# Designing a minibinder against a bacterial ferredoxin subunit

A tryptophan sits in a loop of this target, between a proline and a histidine, offering a broad aromatic ring to a partner. The protein is the ferredoxin subunit of bacterial 3-phenylpropionate/trans-cinnamate dioxygenase, and our partner is a helical minibinder of 92 residues.

Target sequence: MTTAGEYIEIANVNDVRSGEFKVFDVNGESIILINLDGEFFAYKNQCSHMELELSDAEIEGEILICPWHGAQFNIRTGDVVRLPASEPLEKYEVKVEGDKIFIKI

Starting binder: GREEAEREKERFIRFLRERGYTEILRILLKYADDIIEAAAEGRKREVLRLLRKLSYEVVDEAEATLSEEEAEEVFDEMLAFIKAVGRFLLSQ

All structures and binding outcomes here are computed predictions, with no affinity measurement behind them. Each round makes substitutions in the working design, the best binder so far, and is judged against it. The starting binder faces the target with helices 3 and 4.

## Round 1: L48E/Y56F/F75L/I82F

Q: On helix 3, L48 lies against target P67 and W68, while Y56 hydrogen-bonds to the target G70 backbone and touches R82. On helix 4, F75 covers target L83 and P84, and I82 meets target M50 and H69. Does L48E/Y56F/F75L/I82F retain, exceed or fall short of the working design's predicted binding?

A: It falls far short, and no reliable complex emerges. A charge near target D56 and the loss of the tyrosine hydroxyl are both suspects, but neither is tested alone.

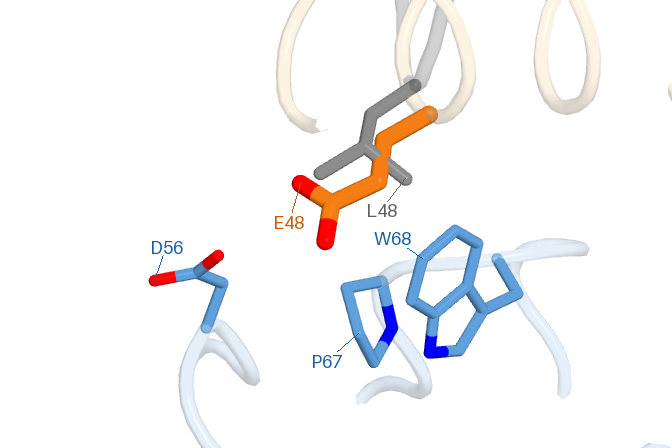
L48E beside target D56, P67 and W68, with the old side chain gray, the new one orange and target residues blue, as in all close-ups. Throughout, dashed lines are the polar contacts of just the one model drawn; only those that persist from model to model count as bonds in the text.

## Round 2: Y56M/D60Q/K83S/G86K

Q: Y56 holds target G70, and D60 grazes target R82. On helix 4, K83 rests on target M50, and G86 skims target L52 and W68. What is the expected effect of Y56M/D60Q/K83S/G86K?

A: It is expected to diminish binding. K86 hydrogen-bonds to the target E51 backbone and reaches L52 and W68, but M56 and Q60 make no lasting contact and S83 makes little. The losses may outweigh the new bond.

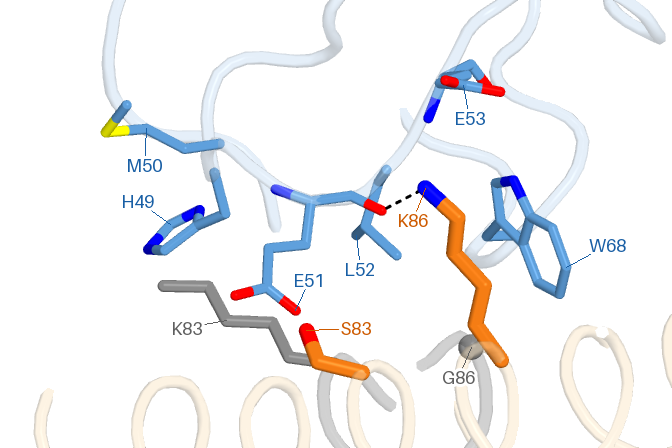
G86K and K83S near target M50, E51, L52 and W68.

## Round 3: Y56T/F75Y/L79R/G86L

Q: Alongside Y56, F75 and G86, consider L79, which lies on target M50 and H69 from helix 4. Is Y56T/F75Y/L79R/G86L expected to increase affinity?

A: No, a large decrease is expected, with no dependable placement of the binder. Threonine probably cannot match tyrosine's reach, and arginine may sit badly between methionine and histidine.

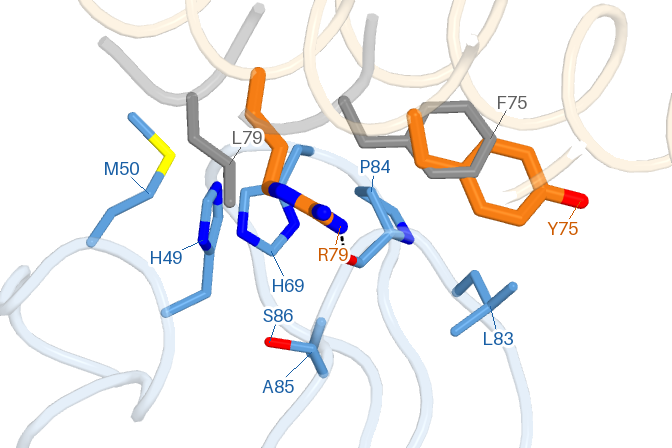
L79R and F75Y with target M50, H69, L83 and P84.

## Round 4: R52Y/S55A/E63R/L79F

Q: On helix 3, R52 forms a salt bridge with target E58, S55 hydrogen-bonds to the target H69 backbone, and E63 touches target L83. L79 meets target M50 and H69. After R52Y/S55A/E63R/L79F, is binding predicted to be more or less avid?

A: Much less avid, it seems, and the arrangement becomes uncertain. Tyrosine cannot keep the salt bridge, nor alanine the side-chain hydrogen bond, which may explain part of the loss.

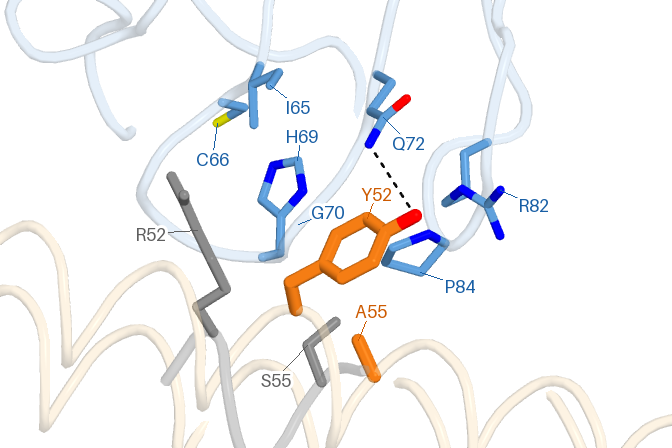
R52Y and S55A near target C66, H69 and G70.

## Round 5: S55F

Q: S55 sits against target H69 and bonds to its backbone. Does S55F alone retain, exceed or fall short of the working design's predicted binding?

A: It falls far short, leaving no convincing complex. Phenylalanine has no hydroxyl and is probably too large for a position so close to the target's main chain.

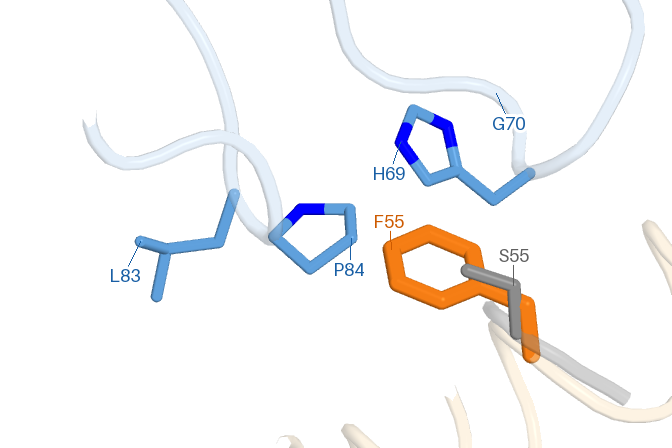
S55F beside target H69, G70, L83 and P84.

## Round 6: K83T

Q: The binder's K83 lies along target M50. In short, what should we expect from K83T?

A: It is expected to enhance binding, and K83T joins the working design. Threonine only brushes target M50 and L52, so the contacts do not explain the gain.

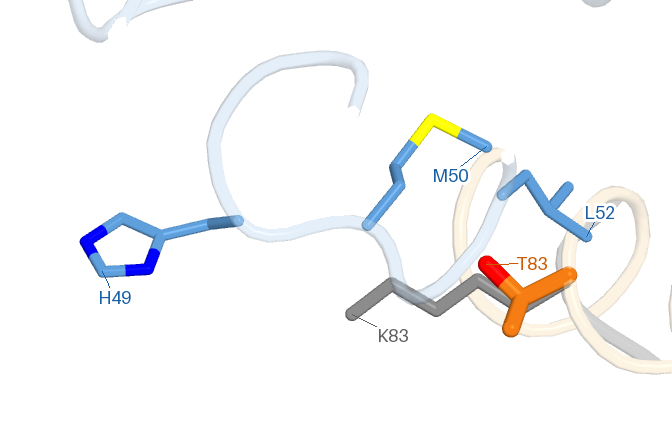
K83T near target H49, M50 and L52.

## Round 7: L48Q/A71S/E72Y/L79E

Q: L48 touches target D56, P67 and W68, and L79 touches target M50 and H69. A71 and E72, on helix 4, have no regular partner. Is L48Q/A71S/E72Y/L79E expected to increase affinity?

A: Yes, an increase is expected, and all four are carried forward. Q48 and E79 keep their packing while hydrogen-bonding to target D56 and H69, respectively. Y72 reaches target L83 and S86, and S71 stays clear. Binder R52 leaves target E58 to bond with the P67 backbone and lie against P67 and H69, while binder I82 loses a contact with target W68. Adding polar bonds while preserving packing plausibly helps, though the credit belongs to the group.

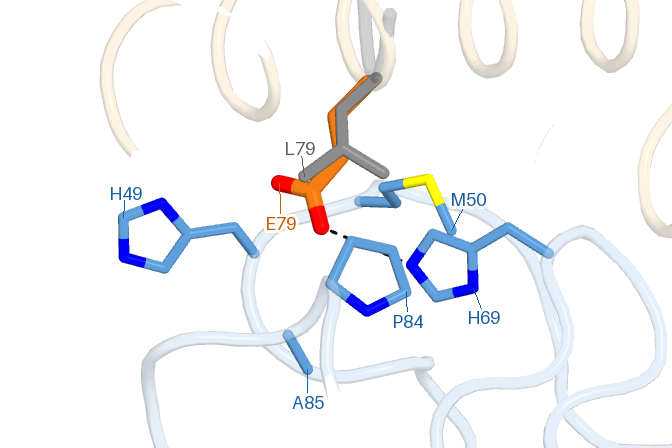
L79E among target H49, M50, H69, P84 and A85.

## Round 8: Q48F/Y56M/E63L/G86A

Q: Q48 bonds to target D56, Y56 now simply rests on target G70, E63 meets target L83, and G86 skims target L52 and W68. After Q48F/Y56M/E63L/G86A, is modelled binding more or less avid?

A: Less avid, it seems. F48 keeps its neighbors but cannot make the hydrogen bond, and M56 shifts to target R82. L63 stays on target L83, A86 meets target W68, and binder R52 slips off target H69. Added hydrophobic surface apparently fails to repay these losses.

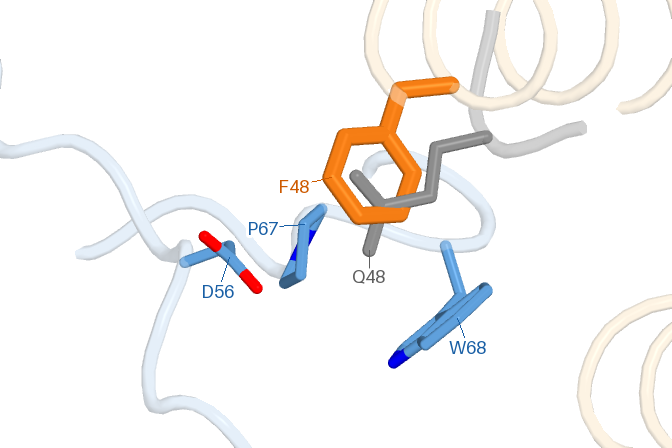
Q48F beside target D56, P67 and W68.

## Round 9: Q48W/V59N/E63Q

Q: Q48 spans target D56, P67 and W68. Farther along helix 3, V59 nestles against target L83 and P84, and E63 touches the same leucine. Does Q48W/V59N/E63Q retain, exceed or fall short of the current predicted binding?

A: It falls far short, with no settled binding mode. Tryptophan may crowd the loop, and asparagine is probably a poor partner for leucine and proline.

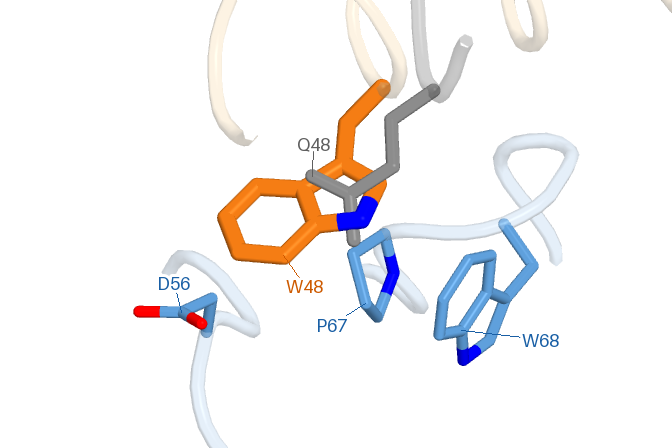
Q48W beside target D56, P67 and W68.

## Round 10: R52S/I82Y/T83F/L89F

Q: R52 lies across target P67, H69 and G70. On helix 4, I82 meets target M50 and H69, T83 grazes target M50 through L52, and L89 touches target W68. What effect is expected of R52S/I82Y/T83F/L89F?

A: It is expected to diminish binding greatly, and the binder cannot be placed with confidence. Serine lacks arginine's reach, while three new rings may overfill the helix 4 face.

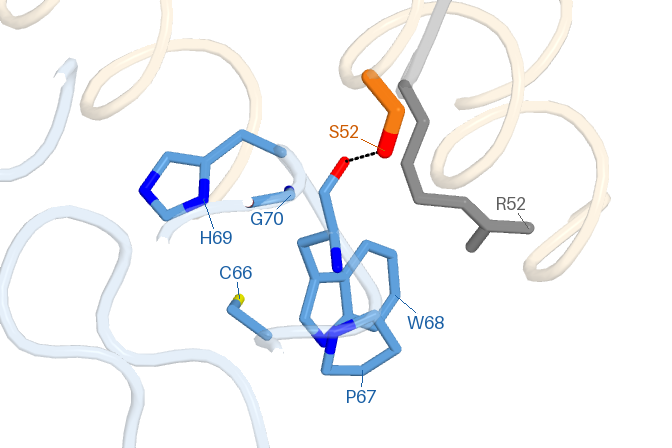
R52S beside target C66 through G70.

## Round 11: Q48R/E63M/F75R/E79Y

Q: Q48 bonds to target D56 and E79 to target H69. E63 and F75 both touch target L83, and F75 also covers target P84. Is Q48R/E63M/F75R/E79Y expected to increase affinity?

A: No, a steep decrease is expected, without a trustworthy complex. Possible causes include a charge on the nonpolar leucine and proline patch and the removal of the carboxylate at 79.

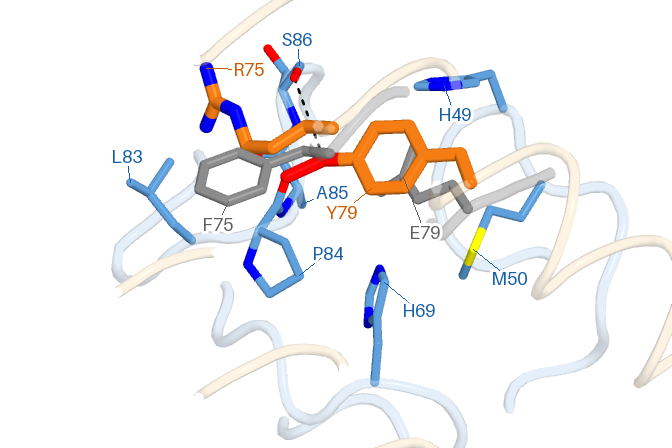
E79Y and F75R with target M50, H69, L83 and P84.

## Round 12: F75I

Q: The ring of F75 covers target L83 and P84. After F75I, is binding predicted to be more or less avid?

A: Less avid, it seems. I75 touches the same residues, so shape probably matters: a smaller, branched side chain may cover them less well than a flat ring.

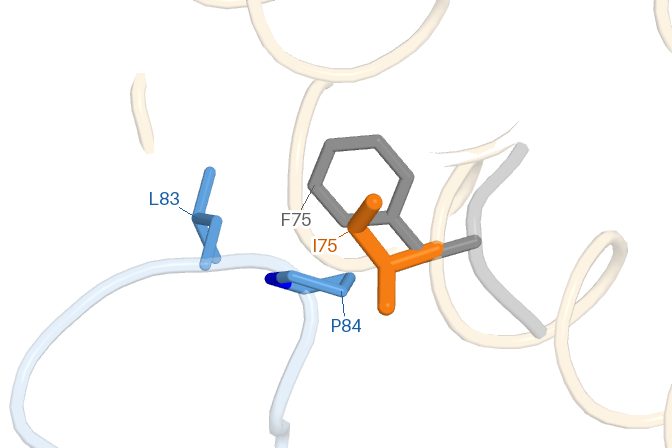
F75I against target L83 and P84.

## Round 13: R52Q/E79K/I82R

Q: R52, E79 and I82 all meet target H69. R52 also bonds to the target P67 backbone, and the other two touch target M50. Does R52Q/E79K/I82R retain, exceed or fall short of the working design's predicted binding?

A: It falls far short, and the docking is unresolved. Shortening residue 52 while placing two positive charges near the histidine may disrupt both helices' hold.

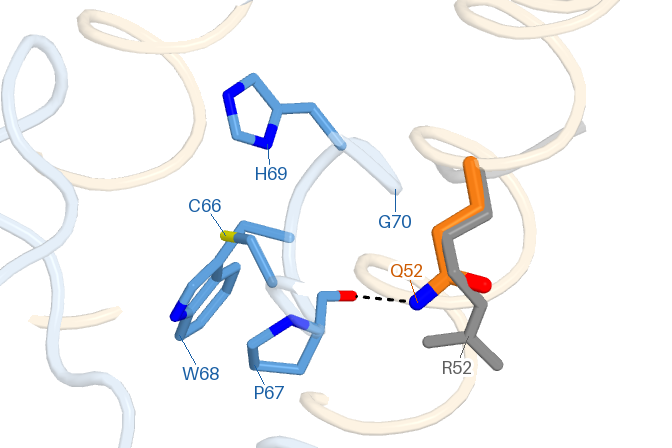
R52Q beside target C66 through G70.

## Round 14: S67P

Q: S67, in the binder's loop between helices 3 and 4, has no lasting target contact. Briefly, what is the expected effect of S67P?

A: It is expected to have essentially no effect, and serine stays. Proline also remains clear of the target, and the loop seems to tolerate its rigidity.

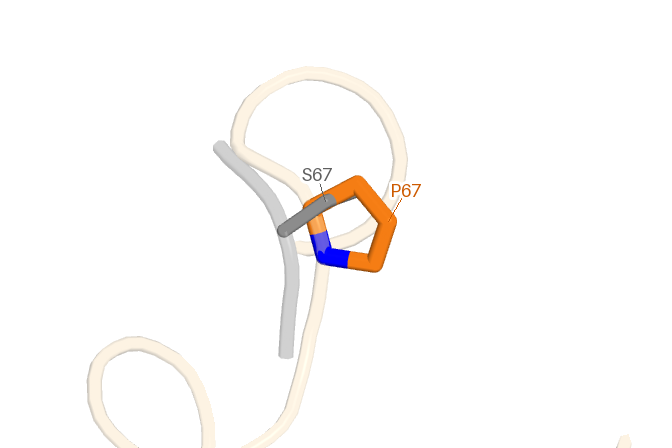
S67P, with no target residue near enough to draw.

## Round 15: R52E/M78F/I82A/R87I

Q: R52 holds the target P67 backbone. On helix 4, M78 touches target P84, I82 meets target M50 and H69, and R87 forms a salt bridge with target E51. Is R52E/M78F/I82A/R87I expected to increase affinity?

A: No, a large decrease is expected. F78 adds contact with target H69, but E52, A82 and I87 only graze the surface. Losing the backbone bond, the salt bridge and the isoleucine's packing likely overwhelms that addition.

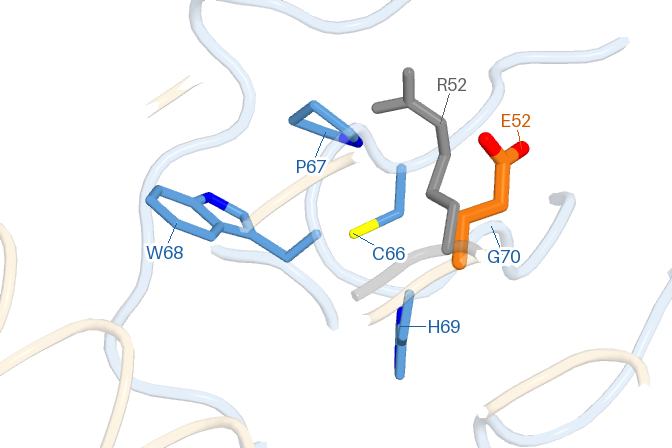
R52E beside target C66 through G70.

## Round 16: E79K

Q: E79 lies on target M50 and H69 and hydrogen-bonds to the histidine. After E79K alone, is modelled binding more or less avid?

A: Less avid, it seems. K79 keeps target M50 but loses H69, suggesting that the histidine prefers an acceptor to a positive charge. The drop is milder than in round 13, so R52Q, I82R or both probably contributed there.

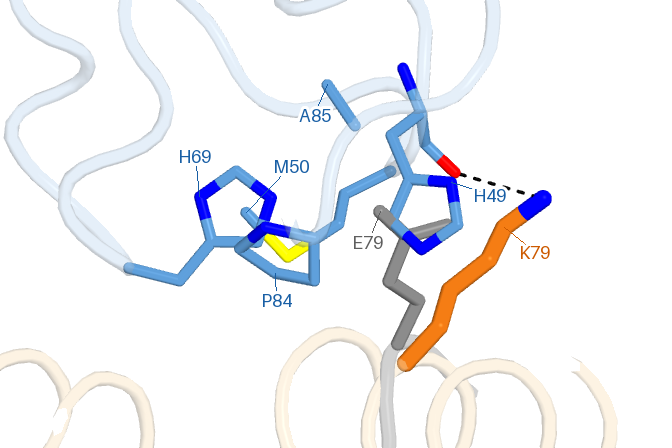
E79K among target H49, M50, H69, P84 and A85.

## Round 17: K44N/L51F/L89A

Q: On helix 3, K44 forms a salt bridge with target D56, and L51 touches target W68, as does L89 from helix 4. Does K44N/L51F/L89A retain, exceed or fall short of the current predicted binding?

A: It falls short. N44 and A89 lose contact, and F51 only brushes the tryptophan. Binder R52 returns to target E58, abandoning P67 and H69. The missing K44 salt bridge or the bulkier residue 51 may unseat helix 3.

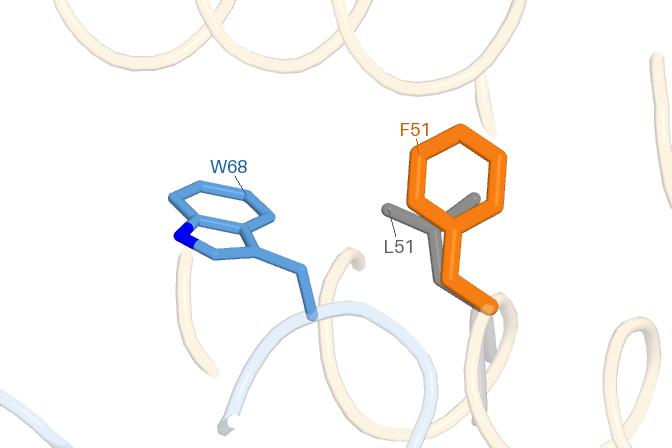
L51F beside target W68.

## Round 18: R17E/L51G/L89A

Q: R17, on helix 1, has no steady target partner, while L51 and L89 both touch target W68. What effect is expected of R17E/L51G/L89A?

A: It is expected to enhance binding, and all three are kept. E17 and A89 stay clear, and G51 just skims target W68 and H69. Yet binder V47 now meets that tryptophan, and the R52 backbone hydrogen-bonds to its backbone. Removing bulk may let the loop settle closer to helix 3, although no substitution is isolated. L89A appears in round 17 too, so it does not decide the outcome alone.

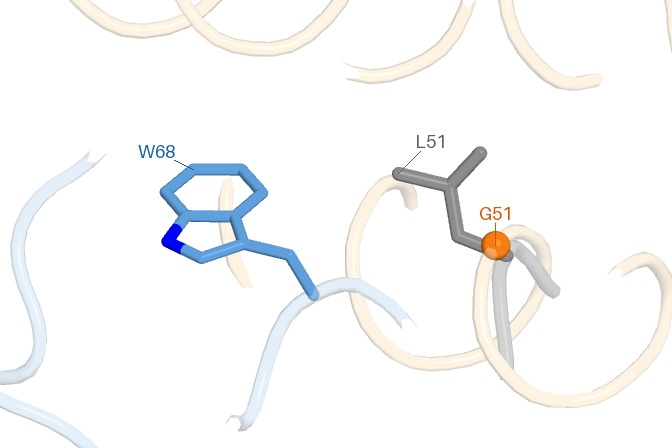
L51G beside target W68.

## What this target wants from a binder

The best design comes from round 18 and carries R17E/L48Q/L51G/A71S/E72Y/L79E/K83T/L89A. Its predicted binding is far better than the starting binder's, and its interface is modelled with confidence.

Final binder: GREEAEREKERFIRFLEERGYTEILRILLKYADDIIEAAAEGRKREVQRLGRKLSYEVVDEAEATLSEEESYEVFDEMEAFITAVGRFALSQ

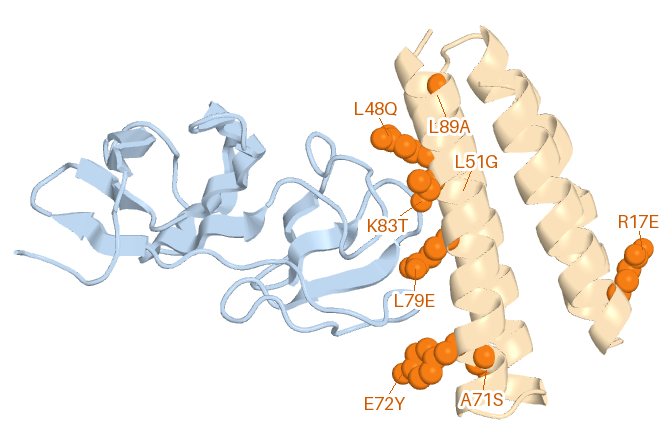
The final complex, with the target pale blue, the binder pale orange and side chains that differ from the start as orange spheres.

The predictions favor a close fit around the target's P67 to G70 segment. Binder K44, V47, Q48 and L90 surround target W68, with the lysine and glutamine also engaging target D56. Arginine at 52 and small, hydroxyl-bearing serine at 55 bond to the target's backbone, while Y56 covers target G70. Glycine at 51 seems to leave useful room.

Beside target M50 and H69, they favor isoleucine at 82 and glutamate at 79, which in the final model bonds to both target H49 and H69. Threonine is preferred to lysine at 83, and R87 pairs with target E51. Over target L83 and P84, they favor largely nonpolar cover from V59, Y72, F75 and M78, with E63 at the edge.

The clearest things to avoid, each predicted to weaken binding on its own, are a bulky ring at 55, isoleucine in place of the ring at 75, and lysine at 79. Replacing R52, Y56 or I82, or putting an aromatic residue at 48, also accompanies predicted losses every time, but only in combination with other substitutions, so those warnings are less certain.